The target is a cupin domain-containing protein from Sphaerobacter thermophilus.

Target sequence: MTEFLLTPSGERRLQVIESHIEPGGGSGDGLYSLPADAEFVHVIAGRLDIEVEGNHYHLTAGDSLTFPARSPHCWRNPSADEVTHVIWVLAPSPW

Starting nanobody (VHH), numbered sequentially along the chain: DVQLQASGGGSVQAGGSLRLSCVASQNISSIQMLGWYRQVPGSQRERVALIVFSSGFYAGSVEGRFTISRDNAKNSIYLQMNNLKPEDSAVYYCRAADGSIYWGQGTQVTVSS

The predicted pose of the binder on its target:
């Protein structure tokens, strides 16, 4: 998995992250939370499975999801052979 | 609450190396945001290195010289600091974030010219 931080290090109002997620890649085992108010994900290419507070979402290219960043969540690329390309936005920046 | 214990600071000559360690009180395997910050007296803490999921990101002033890593089995976060410069002298703090923000106690790094 490869990530790029797209907002400057001094920007506190939001953090934008670009991710390229290898087949079968994901956030790992277990659920996690972030110290931010909103989290947004947009799928540019490929597929993303995401669980938020027990709800399961199966996203494909062009799909978006917005949820509370503090809600327990996890995600993975369910594809066996395609890379998933996504944009994450966190507001405010958790860093 | 996650408690973080930073160590490994000390005095070194310019060009030297140090490895900072930060041990967490609980399992950190699900924590996706870990980092090292530093502070000189009279300044705000500045971000030095982050782990974002599986990738490390660095301040421009330390890129190529510092490496952040984690060992989930030991509940530990590391900062390998190579080719140290006097400008790197600071108190270094580790940070974990999981819904709340937790800070370690600082460890002093002093680099002599």
């Amino acid at each position: 998995m490869t990530e790029f931080l797209l907002t400057p290090s001094g920007e506190r109002r939001l953090q934008v992250i670009e991710s390229h997620i290898e087949p079968g890649g994901g956030s790992g085992d277990g659920l996690y939370s972030l110290p931010a108010d909103a989290e947004f994900v947009h799928v540019i290419a490929g597929r993303l499975d995401i669980e938020v507070e027990g709800n399961h979402y199966h996203l494909t290219a062009g799909d978006s999801l917005t949820f509370p960043a503090r809600s327990p969540h996890c995600w993975r690329n369910p594809s066996a052979d395609e890379v998933t390309h996504v944009i994450w936005v966190l507001a405010p920046s958790p860093w | 609450d996650v408690q973080l214990q930073a160590s490994g600071g000390g005095s070194v000559q310019a060009g030297g190396s140090l490895r900072l360690s930060c041990v967490a009180s609980q399992n950190i395997s699900s924590i996706q945001m870990l980092g090292w910050y530093r502070q000189v007296p009279g300044s705000q803490r500045e971000r030095v290195a982050l782990i974002v999921f599986s990738s490390g990101f660095y301040a421009g002033s330390v890129e190529g010289r510092f490496t952040i890593s984690r060992d989930n089995a030991k509940n530990s976060i590391y900062l390998q600091m190579n080719n140290l410069k006097p400008e790197d002298s600071a108190v270094y703090y580790c940070r974990a974030a999981d819904g709340s923000i937790y800070w370690g106690q600082g460890t002093q790094v002093t680099v002599s010219s």

All structures and outcomes here are model predictions, and none has been checked by experiment.

The first design swaps S to F at position 55 in the nanobody's CDR2 and R to A at position 95 in CDR3. S55 hydrogen-bonds to and rests against target E3, while R95 hydrogen-bonds to the backbone of target P94. The design ranks far worse, and the starting sequence stays as the working design. The model cannot place the variant with confidence. Neither new side chain can donate a hydrogen bond, so either loss could be responsible.

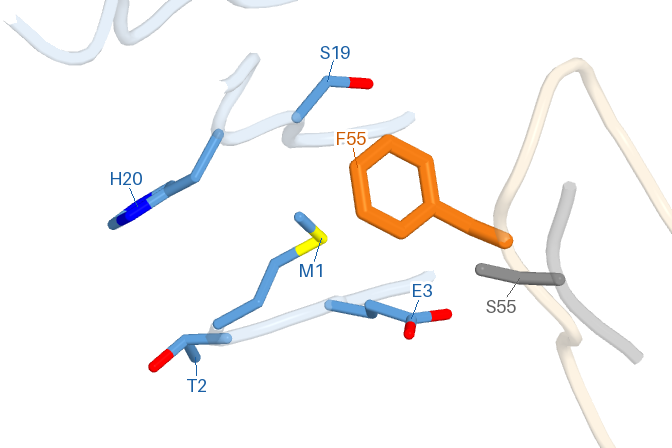
S to F at position 55, with the old side chain in gray, the new one in orange and target residues, including M1, T2 and E3, in blue. These views use one predicted model apiece and draw its polar contacts as dashes; the text follows the consensus of the predictions, so the two can differ.

Next is D to E at position 98 in CDR3, where the aspartate only grazes target S33 and L34. This is predicted to bind more tightly and becomes the working design. E98 lies against target Y32 and hydrogen-bonds to the backbone of target S33, probably because the extra methylene brings it within reach. Elsewhere, binder M33 picks up target L90, binder R95 meets target W95, and binder S55 bonds to the backbone of target E3.

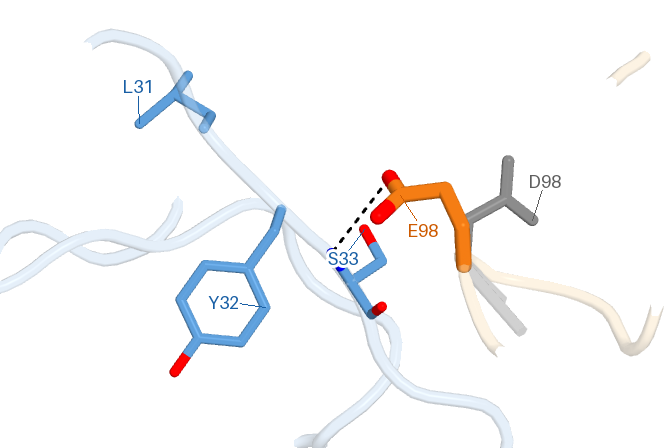
D to E at position 98, beside target L31, Y32 and S33.

Two swaps follow: V to Y at position 52 in CDR2, and G to A at position 99 in CDR3. V52 touches target L5, and G99 shares a backbone hydrogen bond with target S33. The pair ranks better, and both are kept. Y52 spans target E3, I17, L34 and W95, while the backbone of A99 bonds to target R70. Binder F53 shifts from target E3 to S27, whose backbone loses its bond to binder Q32. The larger ring plausibly fills a mostly hydrophobic space that valine leaves open, though A99 may contribute too.

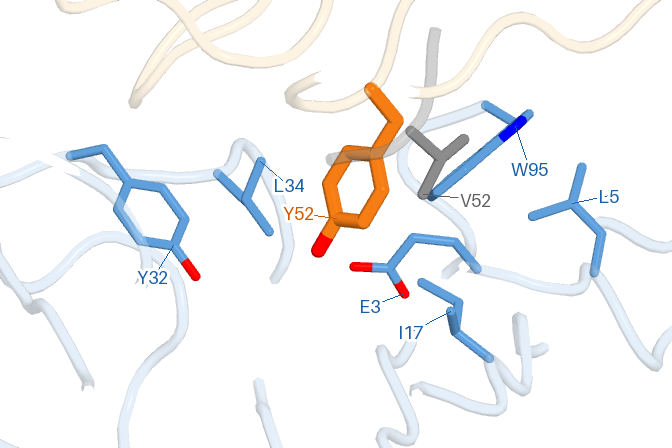
V to Y at position 52, among target E3, L5, I17, Y32, L34 and W95.

The next design has F to P at position 57 in CDR2 and I to L at position 101 in CDR3. F57 covers target E3 and L5, and I101 sits against target P35. By the model it is much less likely to bind, so both swaps are dropped. No reliable complex emerges. Proline removes the aromatic ring and a backbone NH, which may matter more than the change in branching at 101, but the two are not tested apart.

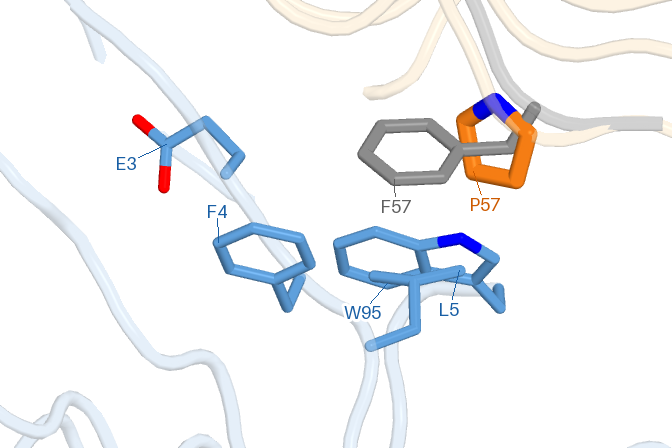
F to P at position 57, laid onto the earlier design's pose near target E3, F4, L5 and W95.

S to R at position 55 comes with E to A at position 98. In the working design S55 leans on target E3, and E98 now only brushes target S33, L34 and P35. Predicted binding is tighter, and this becomes the working design. R55 hydrogen-bonds to the backbone of target E3, A98 stays as peripheral as the glutamate was, and binder F57 loses touch with E3. A positive side chain may suit this acidic spot, and the glutamate at 98 seems dispensable by now, although the gain cannot be assigned to either swap.

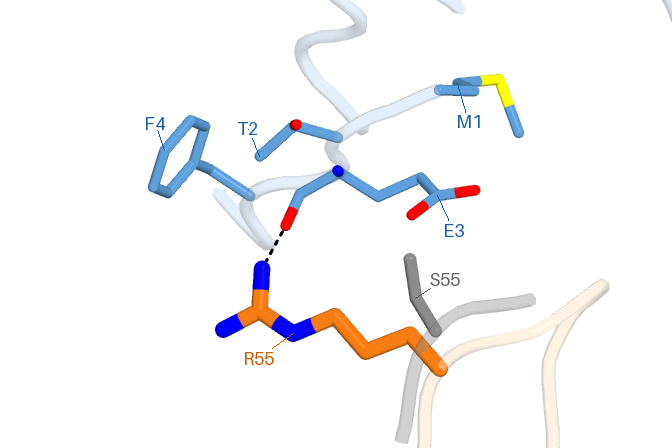
S to R at position 55, alongside target M1, T2, E3 and F4.

Within CDR2, F to W at position 53 is combined with R to T at position 55. F53 nestles among target M1, S27, Y32 and W75, and R55 bonds to the backbone of target E3. The result ranks far worse and is set aside. W53 keeps the same neighbors, T55 bonds to E3, and a few contacts appear elsewhere. However, binder Y52 loses target L34 and W95, and binder M33 also loses L34. The bulkier ring may push the nanobody off this hydrophobic patch, or the arginine may be missed.

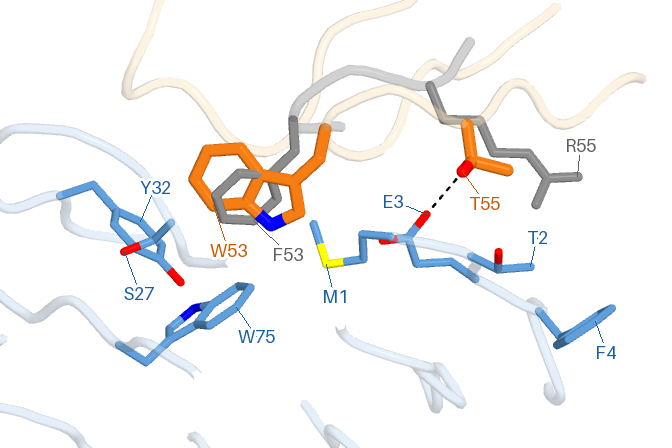
F to W at position 53 and R to T at position 55, with target M1, E3, S27, Y32 and W75.

Another design takes S to M at position 30 in CDR1 and I to F at position 101. S30 scarcely reaches target L31 and Y32, while I101 contacts target P35. The model makes binding far less likely, and the working design stands. The variant has no dependable docked structure. Both side chains grow, so crowding is possible, but there are no contacts to confirm it.

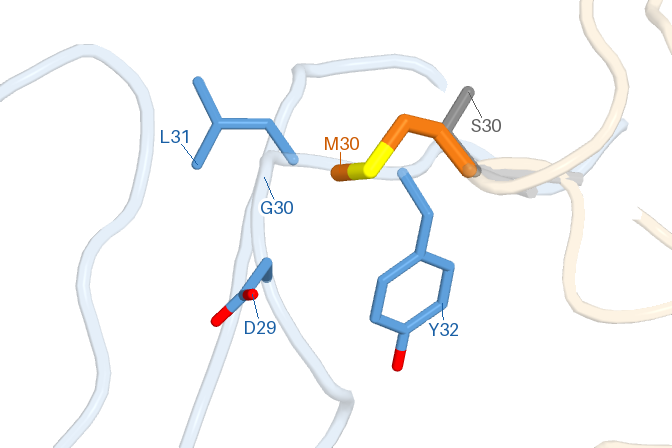
S to M at position 30, laid onto the earlier design's pose beside target D29, G30, L31 and Y32.

Next come M to R at position 33 in CDR1 and A to I at position 97 in CDR3. M33 lies against target L34, P94 and W95, and A97 against target P35. Predicted binding is much weaker, and neither swap is retained. The model settles on no convincing arrangement. Burying a charge among these nonpolar residues is likely to be costly, and isoleucine may not fit where alanine does.

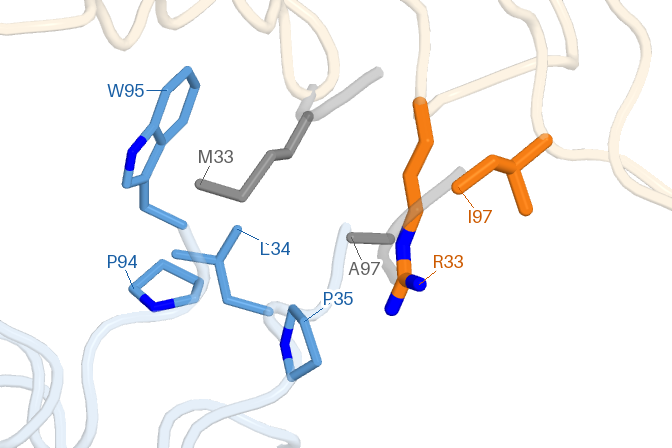
M to R at position 33 and A to I at position 97, facing target L34, P35, P94 and W95.

F to M at position 53 is paired with R to Y at position 95. F53 contacts target M1, S27, Y32 and W75, and R95 bonds to the backbone of target P94. This design ranks far below the working design and is discarded. Its placement is uncertain. Both designs that replace binder R95 behave this way, which suggests its hydrogen bond matters, although each carries a second swap.

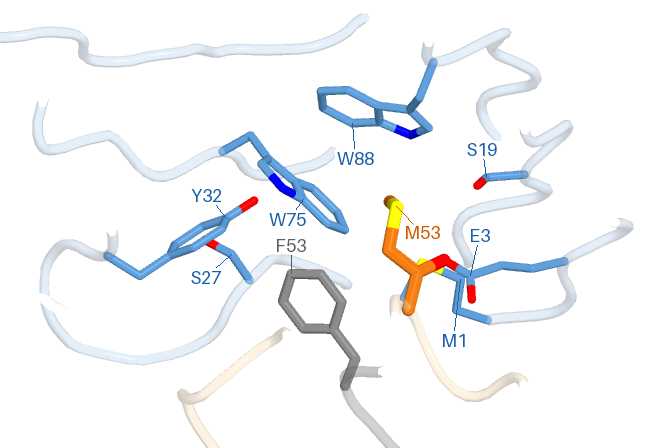
F to M at position 53, with target M1, S27, Y32, W75 and W88 nearby.

The following design tries F to H at position 53 and A to G at position 99. The phenylalanine sits by target M1, S27, Y32 and W75, and the backbone of A99 bonds to target R70. Binding becomes far less likely, by the model, so the working design is unchanged. No trustworthy complex is found. Histidine may be too polar beside the target's aromatic rings, and glycine may loosen CDR3.

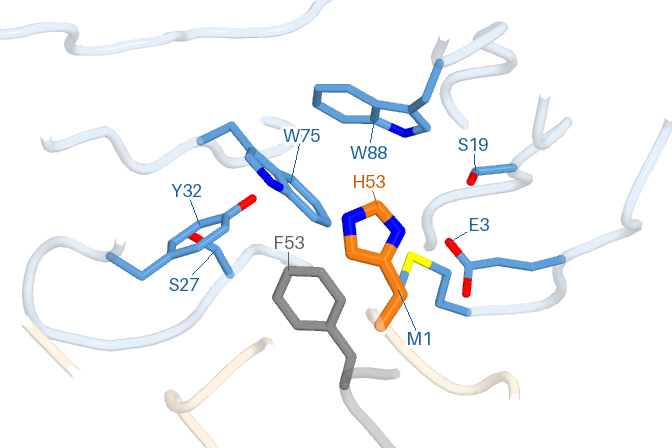
F to H at position 53, near target M1, S27, Y32 and W75.

In CDR3, A to L at position 98 accompanies I to V at position 101. A98 skims target S33, L34 and P35, and I101 rests on P35. The design ranks about the same and is not adopted. L98 remains marginal, V101 keeps the contact with P35, and binder A99 now also presses against target R70. Position 98 appears to have room to spare, and valine preserves the beta-branched shape of isoleucine.

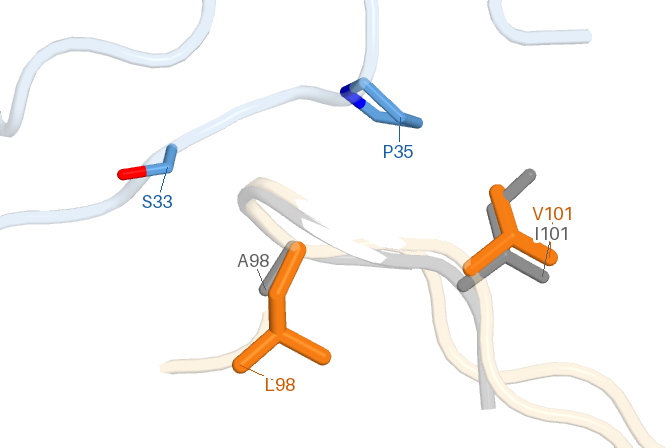
A to L at position 98 and I to V at position 101, next to target S33 and P35.

Back in CDR2, the swaps are L to F at position 50 and F to W at position 57. L50 touches target W95, and F57 touches target L5 and W95. The model predicts weaker binding, and both are dropped. F50 reaches L5 as well as W95, but W57 trades W95 for target E3. Binder R47, in the framework, loses its hydrogen bond to the backbone of W95. Two larger rings may crowd the target's terminal tryptophan.

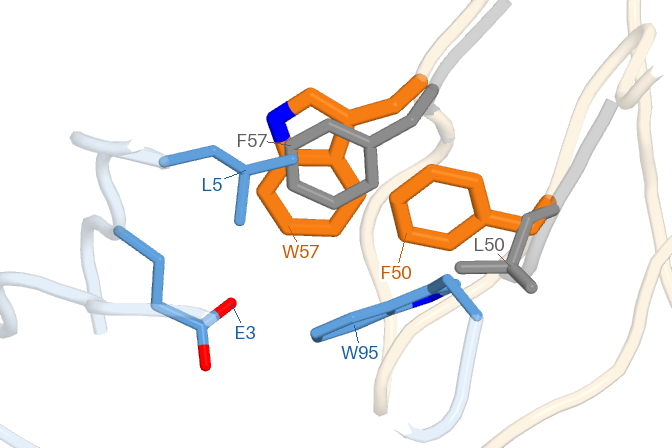
L to F at position 50 and F to W at position 57, around target E3, L5 and W95.

L to F at position 50 is tried again, now with F to Y at position 57. As before, both old residues contact target W95, and F57 also meets target L5. This version ranks far worse and is not kept. F50 again touches L5 and W95, Y57 holds only L5, and binder R47 again loses its bond. The shared losses may stem from F50. The steeper fall reflects tyrosine in place of tryptophan at 57, perhaps because it covers less of the target.

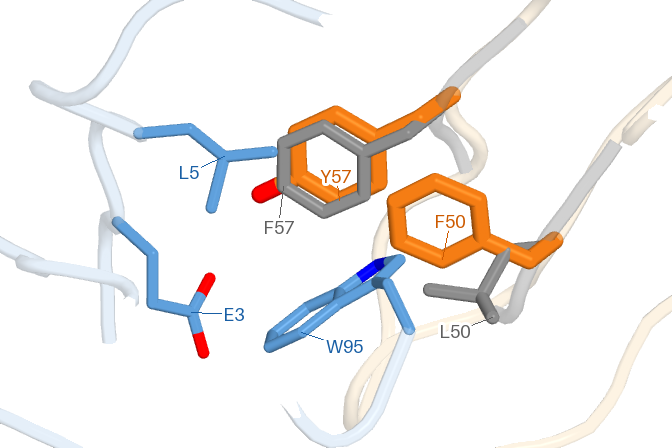
L to F at position 50 and F to Y at position 57, by target E3, L5 and W95.

A single swap follows, L to M at position 50, where leucine lies against target W95. It is less likely to bind, by the model, so leucine stays. M50 still touches W95, but binder M33 and Y52 both lose it. New contacts from binder R47 to the backbone of target S9 and from binder R55 to target E3 do not appear to compensate. Leucine's compact shape probably helps its neighbors close around the tryptophan.

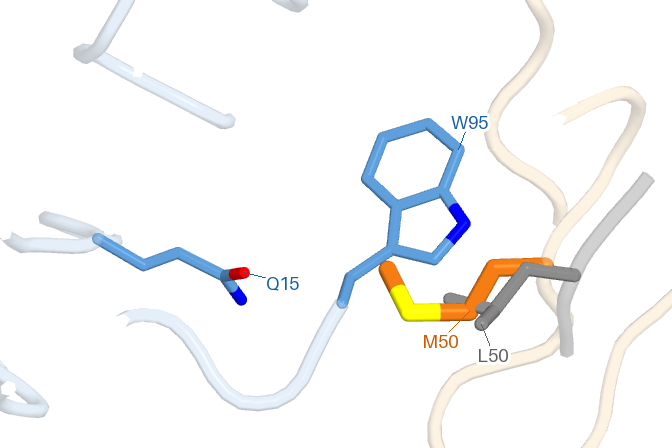
L to M at position 50, with target Q15 and W95.

The next design makes F to A at position 53 and A to V at position 97. F53 fits against target M1, S27, Y32 and W75, and A97 meets target P35. It ranks far worse, leaving the working design in place. The model is unsure where it docks. Alanine gives up most of the hydrophobic surface at 53, and valine, like isoleucine earlier, may be too bulky at 97.

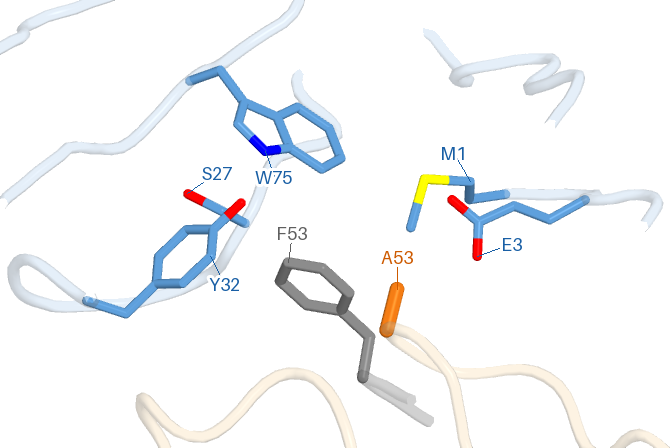
F to A at position 53, amid target M1, E3, S27, Y32 and W75.

F to L at position 53 comes with S to G at position 54. F53 touches target M1, S27, Y32 and W75, while S54 has no lasting contact with the target. The pair is predicted to bind more tightly and becomes the working design. L53 keeps S27, Y32 and W75 but not M1. Binder A99 now rests against target R70, and binder Y52 lets go of target E3 and I17. The contacts do not readily explain the gain. Leucine may fit more easily, or glycine may relax the CDR2 turn.

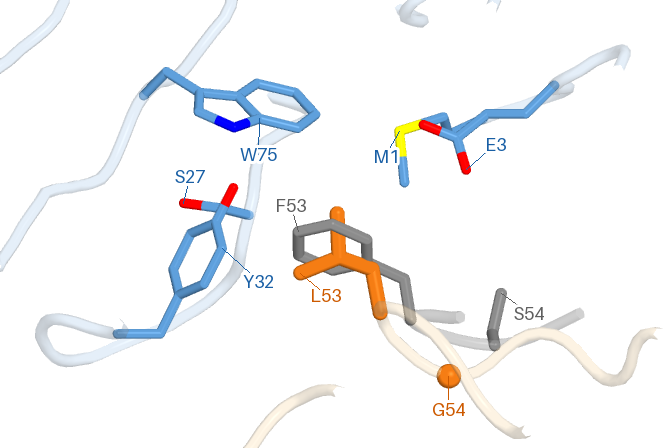
F to L at position 53 and S to G at position 54, near target M1, E3, S27, Y32 and W75.

Then Y to I at position 52 is combined with L to F at position 53. Y52 contacts target L34 and W95, and L53 contacts target S27, Y32 and W75. Binding is predicted to be much weaker, and neither swap is carried forward. I52 reaches only W95, while F53 regains target M1. Binder Q32 recovers its bond to the backbone of target S27, and binder A99 no longer rests on target R70. Since earlier working designs accommodate F53, losing the tyrosine is the likelier cause, though it is not isolated.

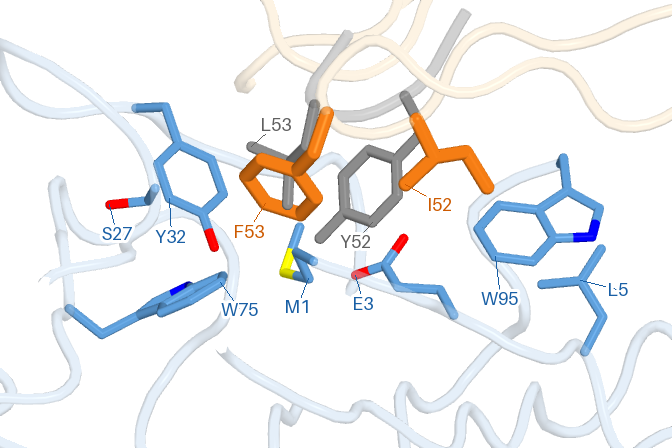
Y to I at position 52 and L to F at position 53, with target L5, S27, Y32, W75 and W95.

The best design overall carries Y52, L53, G54, R55, A98 and A99. It ranks far better than the starting nanobody, and the model is confident in its interface.

Final sequence: DVQLQASGGGSVQAGGSLRLSCVASQNISSIQMLGWYRQVPGSQRERVALIYLGRGFYAGSVEGRFTISRDNAKNSIYLQMNNLKPEDSAVYYCRAAAASIYWGQGTQVTVSS

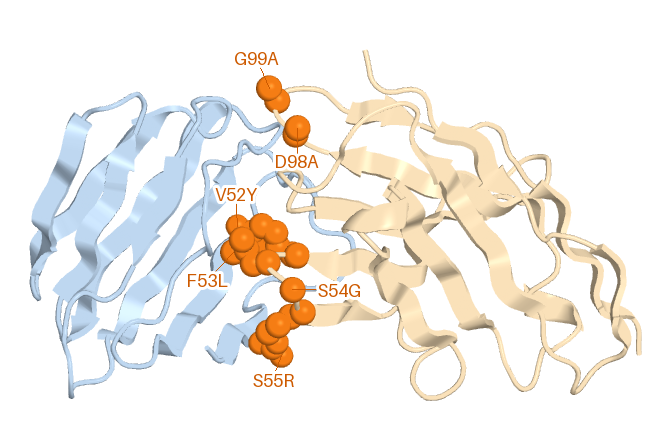
The whole final complex, with the target in pale blue, the binder in pale orange and the side chains that differ from the start as orange spheres.

The predictions favor a close hydrophobic fit around target W95 and nearby L5, L34 and P94. Binder M33, L50, Y52 and F57 supply it, with leucine preferred at 50 and aromatic rings at 52 and 57. Polar groups secure the same end of the target: binder Y37 hydrogen-bonds to the backbone of W95, binder R47 lies against that residue, and binder R95 bonds to the backbone of P94.

A second patch, target S27, Y32 and W75, suits leucine or phenylalanine at binder position 53, with binder Q32 also against Y32. The best design pairs L53 with G54 and has arginine at 55. Target P35 is best met by alanine at binder position 97 and isoleucine or valine at 101, while binder A99 holds target R70. Binder position 98 is comparatively permissive.

The predictions disfavor methionine at 50 and, on evidence from paired swaps only, larger rings at 50 and 57, proline at 57, a charge at 33, more bulk at 97 and the loss of binder Y52 or R95. Designs with W, M, H or A at 53, or L or F at 101, also rank far worse, each alongside another swap. Whenever a docked variant pulls binder side chains away from target W95, it ranks worse despite new contacts elsewhere.